Engineer: An arginine juts from one strand of our target, a YceI family protein from Terriglobia, near two lysines and an aspartate. The binder is a nanobody, and both chains are numbered sequentially.

Target: MPFPNSIYRHPLLLAAVLLAPAIGSGQTGQIPTFQVIVPESKIDFHVDASVALTGVFAKWAAGLHFTTPYVQSGVLELIVQAASVKAGSSLKEGKLKGNDFFAVKENPEITFRSKKIVLTGTDAYRVDGDFTIRGLTKEESLTLNYSPDRPDEGRIRGRMVFDRRQYGMTHGIPLIKIADRVEVGVDLKIRRLSGPRPIQKKE

Starting nanobody: QVQLAESGGGLVQPGGSLRLSCSASGGKFSYSTMGWYRQAPGKQRELVASITSNPDGFTNYADSVKGRFTISRDNVEKRVYLEMNNLKPEDTAVYYCNAYVRLKNYWGQGTQVTVSS

The predicted pose of the binder on its target:
């Protein structure tokens, strides 16, 4: 597919600096590849409650995969080990892992896999995808912002909101009011390993 | 996990056509980004064509094959195809099926395509 003309908006990056030694694909070498820097990243959630309920997942993997040069063709995937939740107390963590919430015995993973990436502003995107929790899959949207900080590094900050009752989490915790609305935060440090910066294709 | 098997390679004269097929088993095919790669003797493996799992399906082609090759997928039969037309001697290579799913790449064992006058 030919590139659009000079109407591309590229964050300037020295693609030649980044690709020269790492790109030996020979023929086309124009596909960006990325690494998620897990130690500098996190995935968390927040639920309004009588006492705010916040958790962070200690074990997860994420990938941003391209097979075209265009941002909109990218696939963002998150795979979270539900049993890795940290919520400030063993009691809360035990409850979250149980059948009333994550049900980790039967459903060890919480996942998101993007299906569509829509440009909504400068380095801002809506990412529609399949979200799976408690073995139930529904389409949800992740609002993403990209913040570059070095020529080949940057940060993706995403937020998703879902209704836990749609996934069968209809019970509460004794003596605590818990909202149905769950906010998920995704904060990923990424490094481009090869290829040029992805191209934003205008409609 | 995911197992891939290619077929349809062979010897063909320049200008001829071939259709490669790749069957997939194990794992979620409908969530996989599928691709065809090739490796000629003494060269590095290169992407030939890819197709994403998105409902609107993005395809990508190497410049050297654009207009001549077509990738497609059948999620019911769990297959991906590469239609290769107007074949040239420089298309001679081992062609590999690739699946990217759940953050991992899976590869078939490859099928030889030889274009010889």
């Amino acid at each position: 597919m030919p590139f659009p003309n000079s109407i591309y908006r590229h964050p300037l990056l020295l693609a030649a600096v980044l690709l020269a030694p790492a790109i030996g694909s020979g023929q086309t070498g124009q596909i960006p590849t990325f690494q998620v820097i897990v130690p500098e990243s996190k995935i968390d959630f927040h639920v309004d409650a009588s006492v705010a309920l916040t958790g962070v997942f200690a074990k997860w993997a994420a990938g941003l995969h391209f097979t075209t040069p265009y941002v909109q063709s990218g696939v963002l995937e998150l795979i979270v080990q539900a049993a890795s939740v940290k919520a400030g107390s063993s009691l809360k963590e035990g409850k979250l892992k149980g059948n009333d919430f994550f049900a980790v015995k039967e459903n060890p993973e919480i996942t998101f896999r993007s299906k569509k990436i829509v440009l909504t502003g400068t380095d801002a995107y809506r990412v529609d995808g399949d979200f799976t929790i408690r073995g139930l899959t529904k389409e949800e949207s992740l609002t993403l912002n990209y913040s570059p900080d070095r020529p080949d590094e940057g940060r993706i900050r995403g937020r998703m909101v879902f209704d836990r009752r749609q996934y069968g989490m209809t019970h509460g915790i004794p003596l605590i009011k818990i909202a149905d609305r769950v906010e998920v935060g995704v904060d990923l440090k990424i490094r481009r390993l090869s290829g040029p910066r992805p191209i934003q294709k205008k409609e | 996990q995911v197992q891939l098997a290619e077929s349809g390679g062979g010897l063909v004269q320049p200008g001829g056509s071939l259709r490669l097929s790749c069957s997939a088993s194990g794992g979620k095919f409908s969530y996989s980004t599928m691709g065809w790669y090739r490796q000629a003797p003494g060269k590095q493996r290169e992407l030939v064509a890819s197709i994403t799992s998105n409902p609107d399906g993005f395809t990508n082609y190497a410049d050297s094959v654009k207009g001549r090759f077509t990738i497609s997928r059948d999620n019911v039969e769990k297959r991906v195809y590469l239609e290769m037309n107007n074949l040239k001697p420089e298309d001679t290579a081992v062609y590999y099926c690739n699946a990217y799913v759940r953050l991992k790449n899976y590869w078939g064992q490859g099928t030889q395509v030889t274009v010889s006058s």

How do they meet?

Analyst: That arginine is the target's R113, approached by the binder's Y31 in CDR1. CDR2 faces the target's T67, Q72, S73 and K115, while CDR3 lies across strands carrying A61, H65, E77 and I79. The structures and all effects on binding are computed, not measured.

Engineer: Predict the consequence of L103->I, in CDR3, for target engagement.

Analyst: Probably stronger engagement, so this variant becomes the incumbent. Leucine rests against the target's A61, A62, E77 and I79. Isoleucine keeps those, reaches G63 and adds a backbone hydrogen bond with E77. Its branch near the backbone may suit this flat stretch of strand.

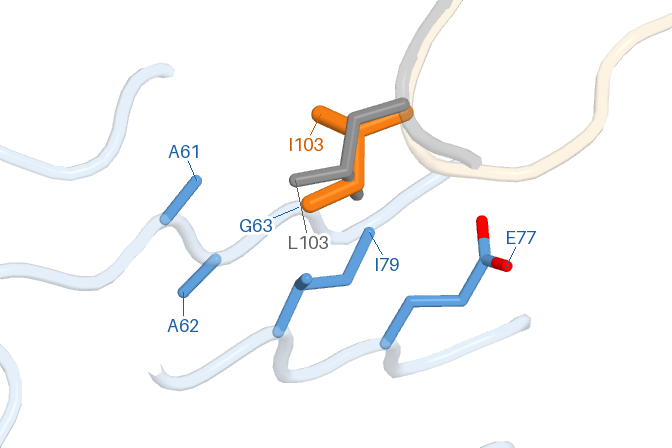
L103->I beside A61, A62, G63, E77 and I79, with the old side chain gray, the new one orange and target residues blue. In every panel, a dashed line is a polar contact in that particular model; a bond that most other predictions lack is treated as absent in the text.

Engineer: Is N105->D, also in CDR3, expected to increase affinity?

Analyst: No; a large decrease is expected. Neither asparagine nor aspartate holds a lasting contact with the target. The binder's N60 newly touches the target's T67, but the contacts don't explain the loss.

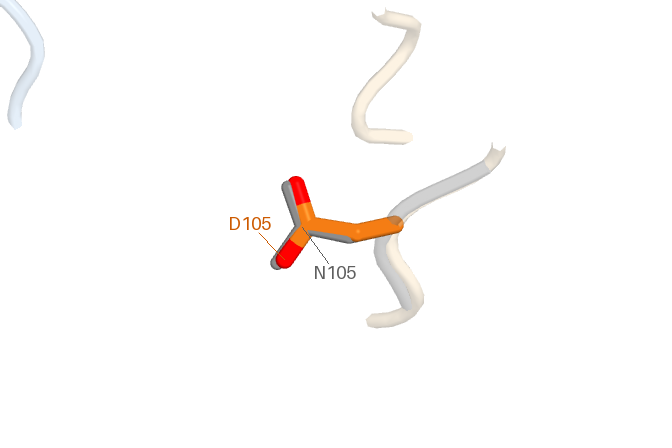
N105->D, with no target residue near enough to draw.

Engineer: Does S30->R, in CDR1, leave binding intact?

Analyst: No, it is predicted to impair binding. Neither side chain settles against the target, but the nanobody repositions and its Y31 no longer leans on the target's D130. The cost may therefore be indirect.

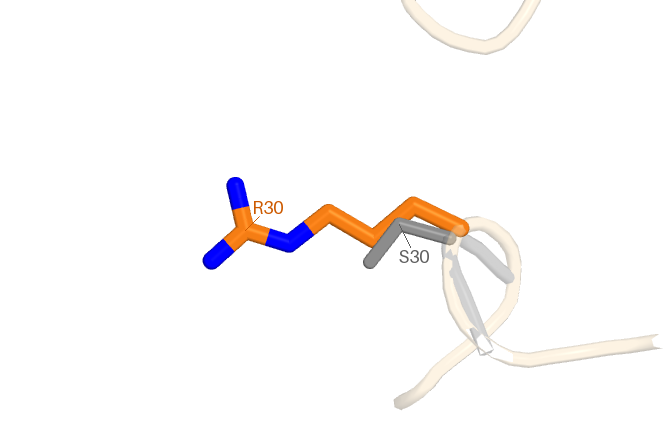
S30->R, with the old binder overlaid on the new pose and no target residue near enough to draw.

Engineer: Is this binder improved by Y31->N/Y100->L?

Analyst: It appears not; predicted binding worsens sharply. In the incumbent, Y31 lies against the target's R113 and D130 and hydrogen-bonds with both, while Y100 in CDR3 rests on the target's H65. The variant has no reliable placement. Losing two broad aromatic surfaces could explain that, though their shares can't be separated.

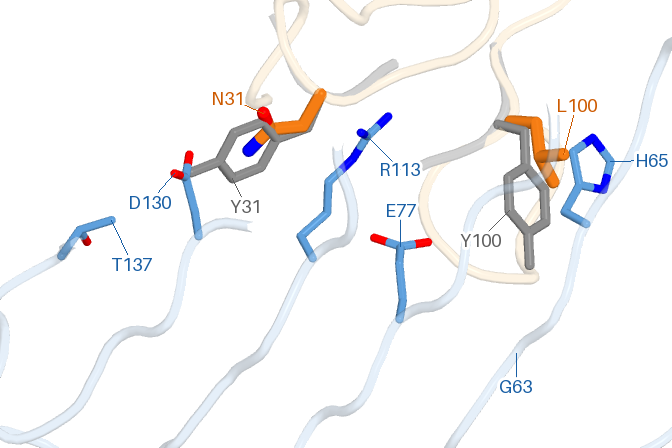
Y31->N/Y100->L overlaid on the earlier pose, near H65, E77, R113 and D130.

Engineer: In what direction, if any, would V101->A move binding?

Analyst: Downward, by prediction. Both valine and alanine in this CDR3 position only graze the target's E77. The binder moves, and its T33 leaves the target's T67. Valine perhaps braces the loop in a way a lone methyl group cannot.

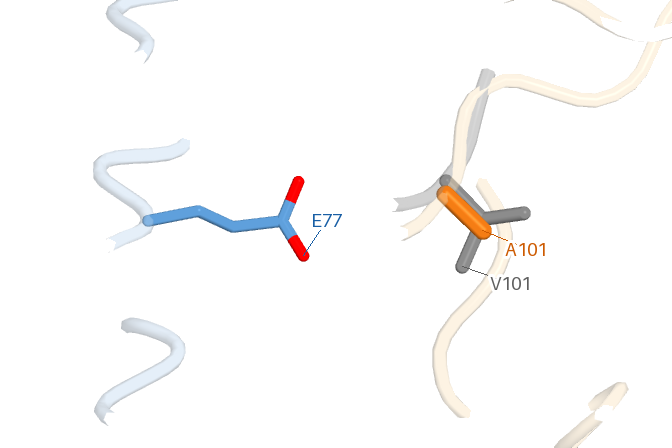
V101->A beside E77.

Engineer: What verdict would you give Y31->L/I103->F?

Analyst: Unfavourable; modelled binding goes far down. Leucine keeps the backbone hydrogen bond to the target's R113 but gives up tyrosine's packing there and its hold on D130. Phenylalanine covers the same target residues as isoleucine, without the backbone bond to E77. The binder resettles, trading several other contacts. Either lost hydrogen bond could matter.

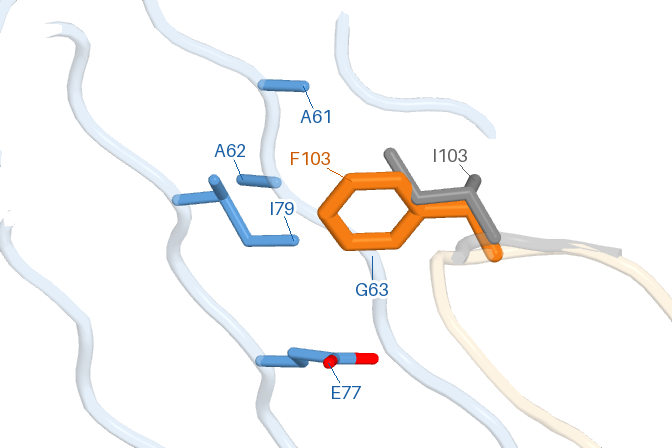
I103->F near A61, A62, G63, E77 and I79, with the old binder overlaid on the new pose.

Engineer: Predict what S50->I/R102->N does to engagement.

Analyst: Probably much weaker engagement. S50 in CDR2 hydrogen-bonds with the target's T67. R102 in CDR3 forms a salt bridge with E109, lies along I79 and makes a backbone bond with E77. The variant yields no dependable complex. Isoleucine has no hydroxyl and asparagine lacks arginine's reach and charge, so either could be responsible.

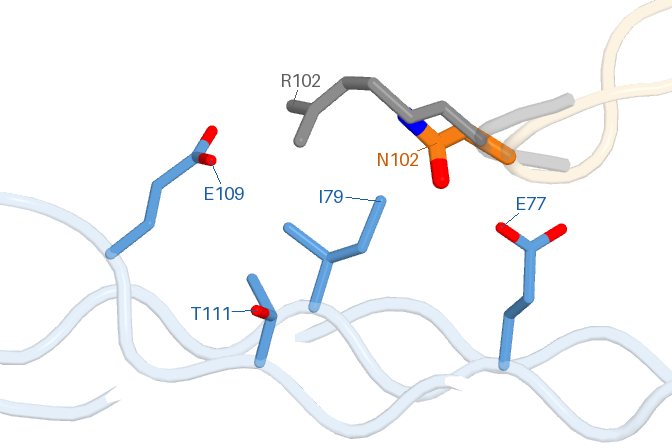
R102->N overlaid on the earlier pose, near E77, I79 and E109.

Engineer: Should N54->L, in CDR2, increase affinity?

Analyst: No; a steep decrease is expected. Asparagine hydrogen-bonds with the target's R113 and touches K115, whereas leucine keeps no stable contact. As the binder moves, its Y31 also loses the target's D130. This charged patch seems to call for a side chain that can hydrogen-bond.

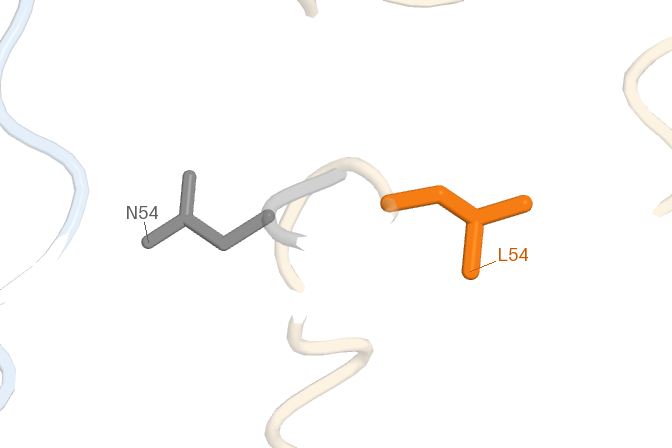
N54->L, with the old binder overlaid on the new pose and no target residue near enough to draw.

Engineer: Does T52->S/N105->D leave binding intact?

Analyst: Yes, and it is predicted to improve it, so both substitutions join L103->I in the incumbent. Threonine in CDR2 only brushes the target's T67 and S73, while the smaller serine settles against T67. The binder adjusts: its N54 bonds to the target's K115 backbone and N60 meets T67, though T33 and S50 let go of T67. D105 still has no steady partner. Since N105->D alone fares badly, serine likely makes the difference, perhaps by giving the loop room, but it isn't tested alone.

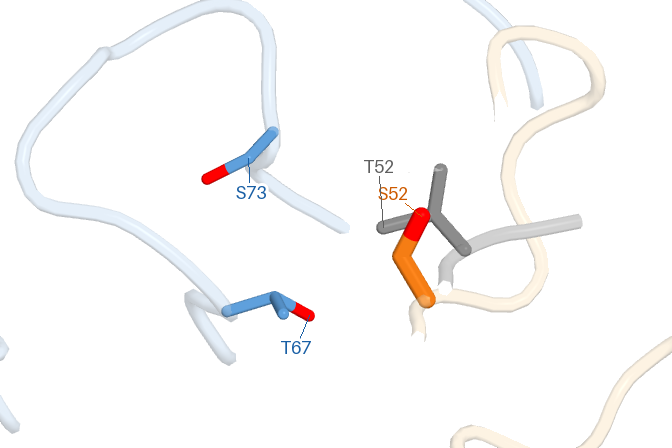
T52->S beside T67 and S73.

Engineer: Does S52->V/F58->Y, both in CDR2, improve this binder?

Analyst: It appears not; computed binding is far worse. Valine loses serine's contact with the target's T67 and only skims V75 and R113. Phenylalanine spreads over T67, T68, Q72 and S73, but tyrosine hardly reaches Q72. The displaced binder also loses the bond from its N54 to the target's G74 backbone. Both replacements are larger, so crowding at either position is plausible.

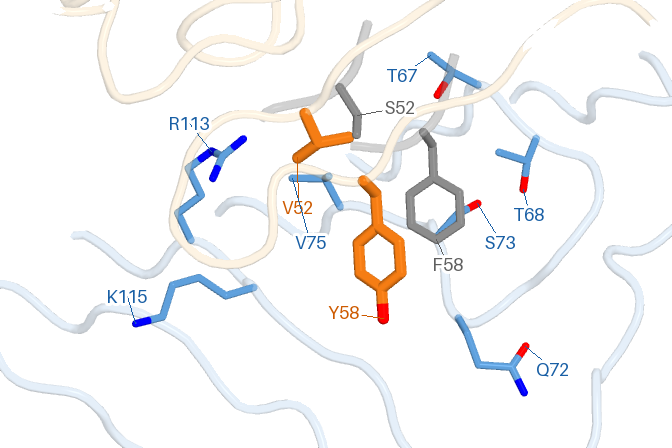
S52->V/F58->Y near T67, T68, Q72, S73, V75 and R113.

Engineer: Which way would F58->K move binding?

Analyst: Steeply downward, in the prediction. Lysine retains none of the ring's contacts. The binder shifts, its Y31 parting from the target's D130 and its N54 from G74. This substitution stands alone, suggesting that the uncharged surface around T68 and S73 suits a flat nonpolar ring much better than a flexible charged chain.

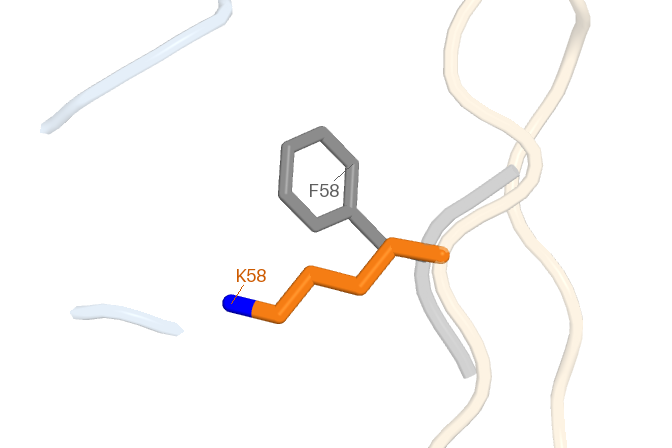
F58->K, with the old binder overlaid on the new pose and no target residue near enough to draw.

Engineer: What is your verdict on Y31->R/F58->I?

Analyst: Unfavourable; predicted binding drops a long way. Arginine keeps the backbone bond to the target's R113, but brings positive charge close to it and loses D130. Isoleucine, though hydrophobic, finds no steady contact where phenylalanine had its patch. The binder moves and its N54 loses bonds to the target's G74 and K115. Repulsion and the missing rings may both contribute.

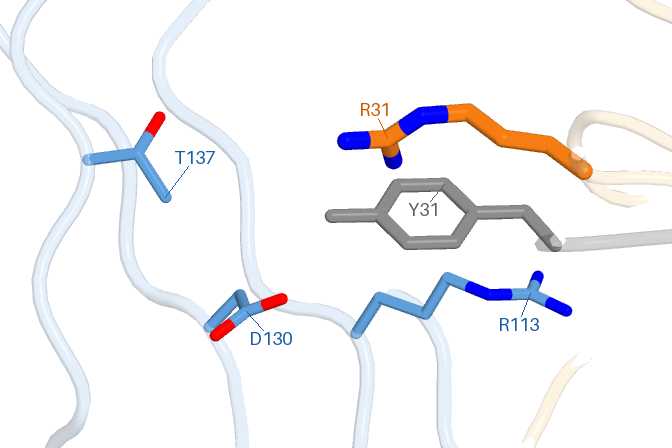
Y31->R near R113, D130 and T137.

Engineer: What consequence do you predict for S30->R/P55->D?

Analyst: Probably stronger engagement, and both substitutions enter the incumbent. Serine only grazes the target's R113, whereas arginine lies against K115 despite their like charges. In CDR2, aspartate keeps proline's contact with K115 and adds a backbone-to-backbone hydrogen bond; unlike proline, it has an amide hydrogen to donate. In the new arrangement the binder's D56 forms a salt bridge with the target's K116, although S53 and N54 lose bonds to R113 and K115, and R102 nears the like-charged R113. Acidity plausibly suits these lysines, but P55->D isn't isolated, and S30->R alone was unfavourable in an earlier background.

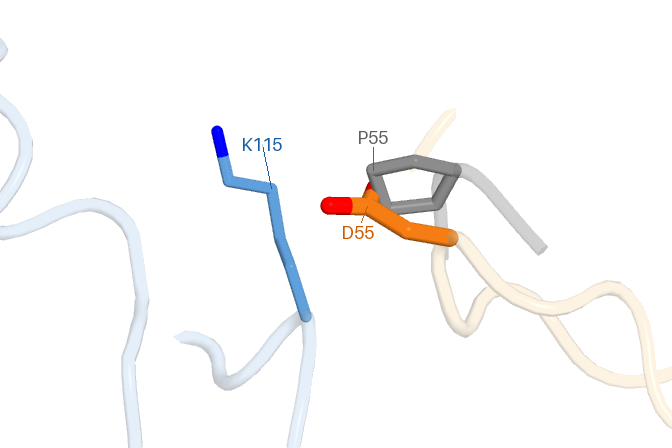
P55->D beside K115.

Engineer: Is Y100->F/D105->G expected to raise affinity?

Analyst: No; a large decrease is expected. Y100 sits against the target's H65 and D105 has no lasting contact, but the variant can't be placed with confidence. The missing hydroxyl might matter, or glycine might loosen CDR3. The contacts don't settle it.

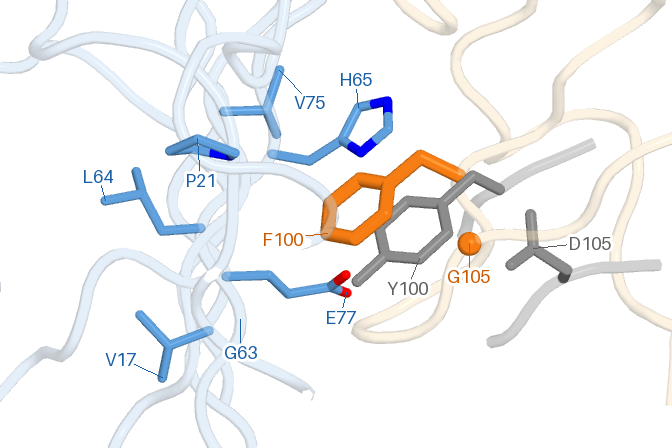
Y100->F/D105->G near G63, L64, H65, V75 and E77.

Engineer: Does binding survive Y100->R/I103->V?

Analyst: No, it is predicted to be badly impaired, and no trustworthy arrangement emerges. Arginine replaces the ring facing the target's H65 with a charged chain, and valine offers one carbon fewer where isoleucine covers A61, A62, G63 and I79. Either could weaken CDR3's seating.

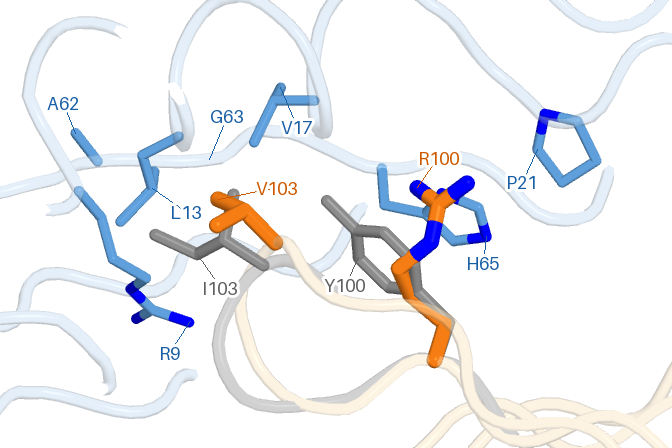
Y100->R/I103->V overlaid on the earlier pose, near A62, G63 and H65.

Engineer: Which design comes out best overall?

Analyst: The one carrying S30->R/T52->S/P55->D/L103->I/N105->D. Its predicted binding is far better than the starting design's, and its interface is modelled with confidence.

Final nanobody: QVQLAESGGGLVQPGGSLRLSCSASGGKFRYSTMGWYRQAPGKQRELVASISSNDDGFTNYADSVKGRFTISRDNVEKRVYLEMNNLKPEDTAVYYCNAYVRIKDYWGQGTQVTVSS

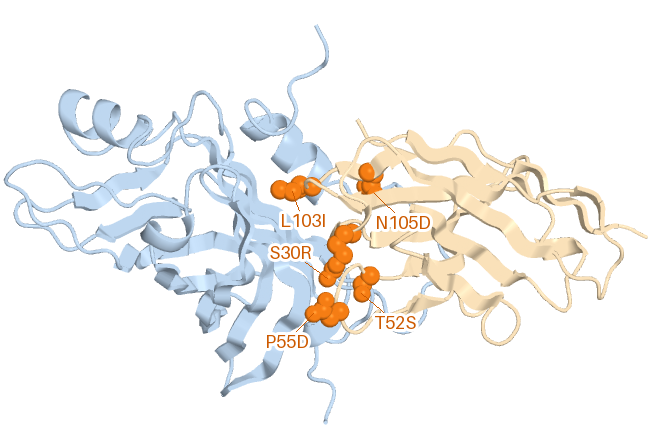
The final complex, target pale blue and binder pale orange, with side chains that differ from the start as orange spheres.

Engineer: What does this target want from a binder?

Analyst: In CDR3, the predictions favour isoleucine at 103 over the target's A61 to G63 and I79, arginine at 102 reaching E109, valine at 101 and tyrosine at 100 against H65. In CDR1, they favour tyrosine at 31, spanning R113 and D130. The evidence for 31, 100 and 102 comes only from paired substitutions.

In CDR2, they favour phenylalanine at 58 over the target's T68, Q72 and S73, a small serine at 52 beside T67, a hydrogen-bonding asparagine at 54, and aspartates at 55 and 56 facing K115 and K116.

They argue against replacing the three rings at 31, 58 and 100, making 54 hydrophobic or trimming 101 to alanine. R30 and D105 are favoured only alongside their partner substitutions, so avoid introducing either alone.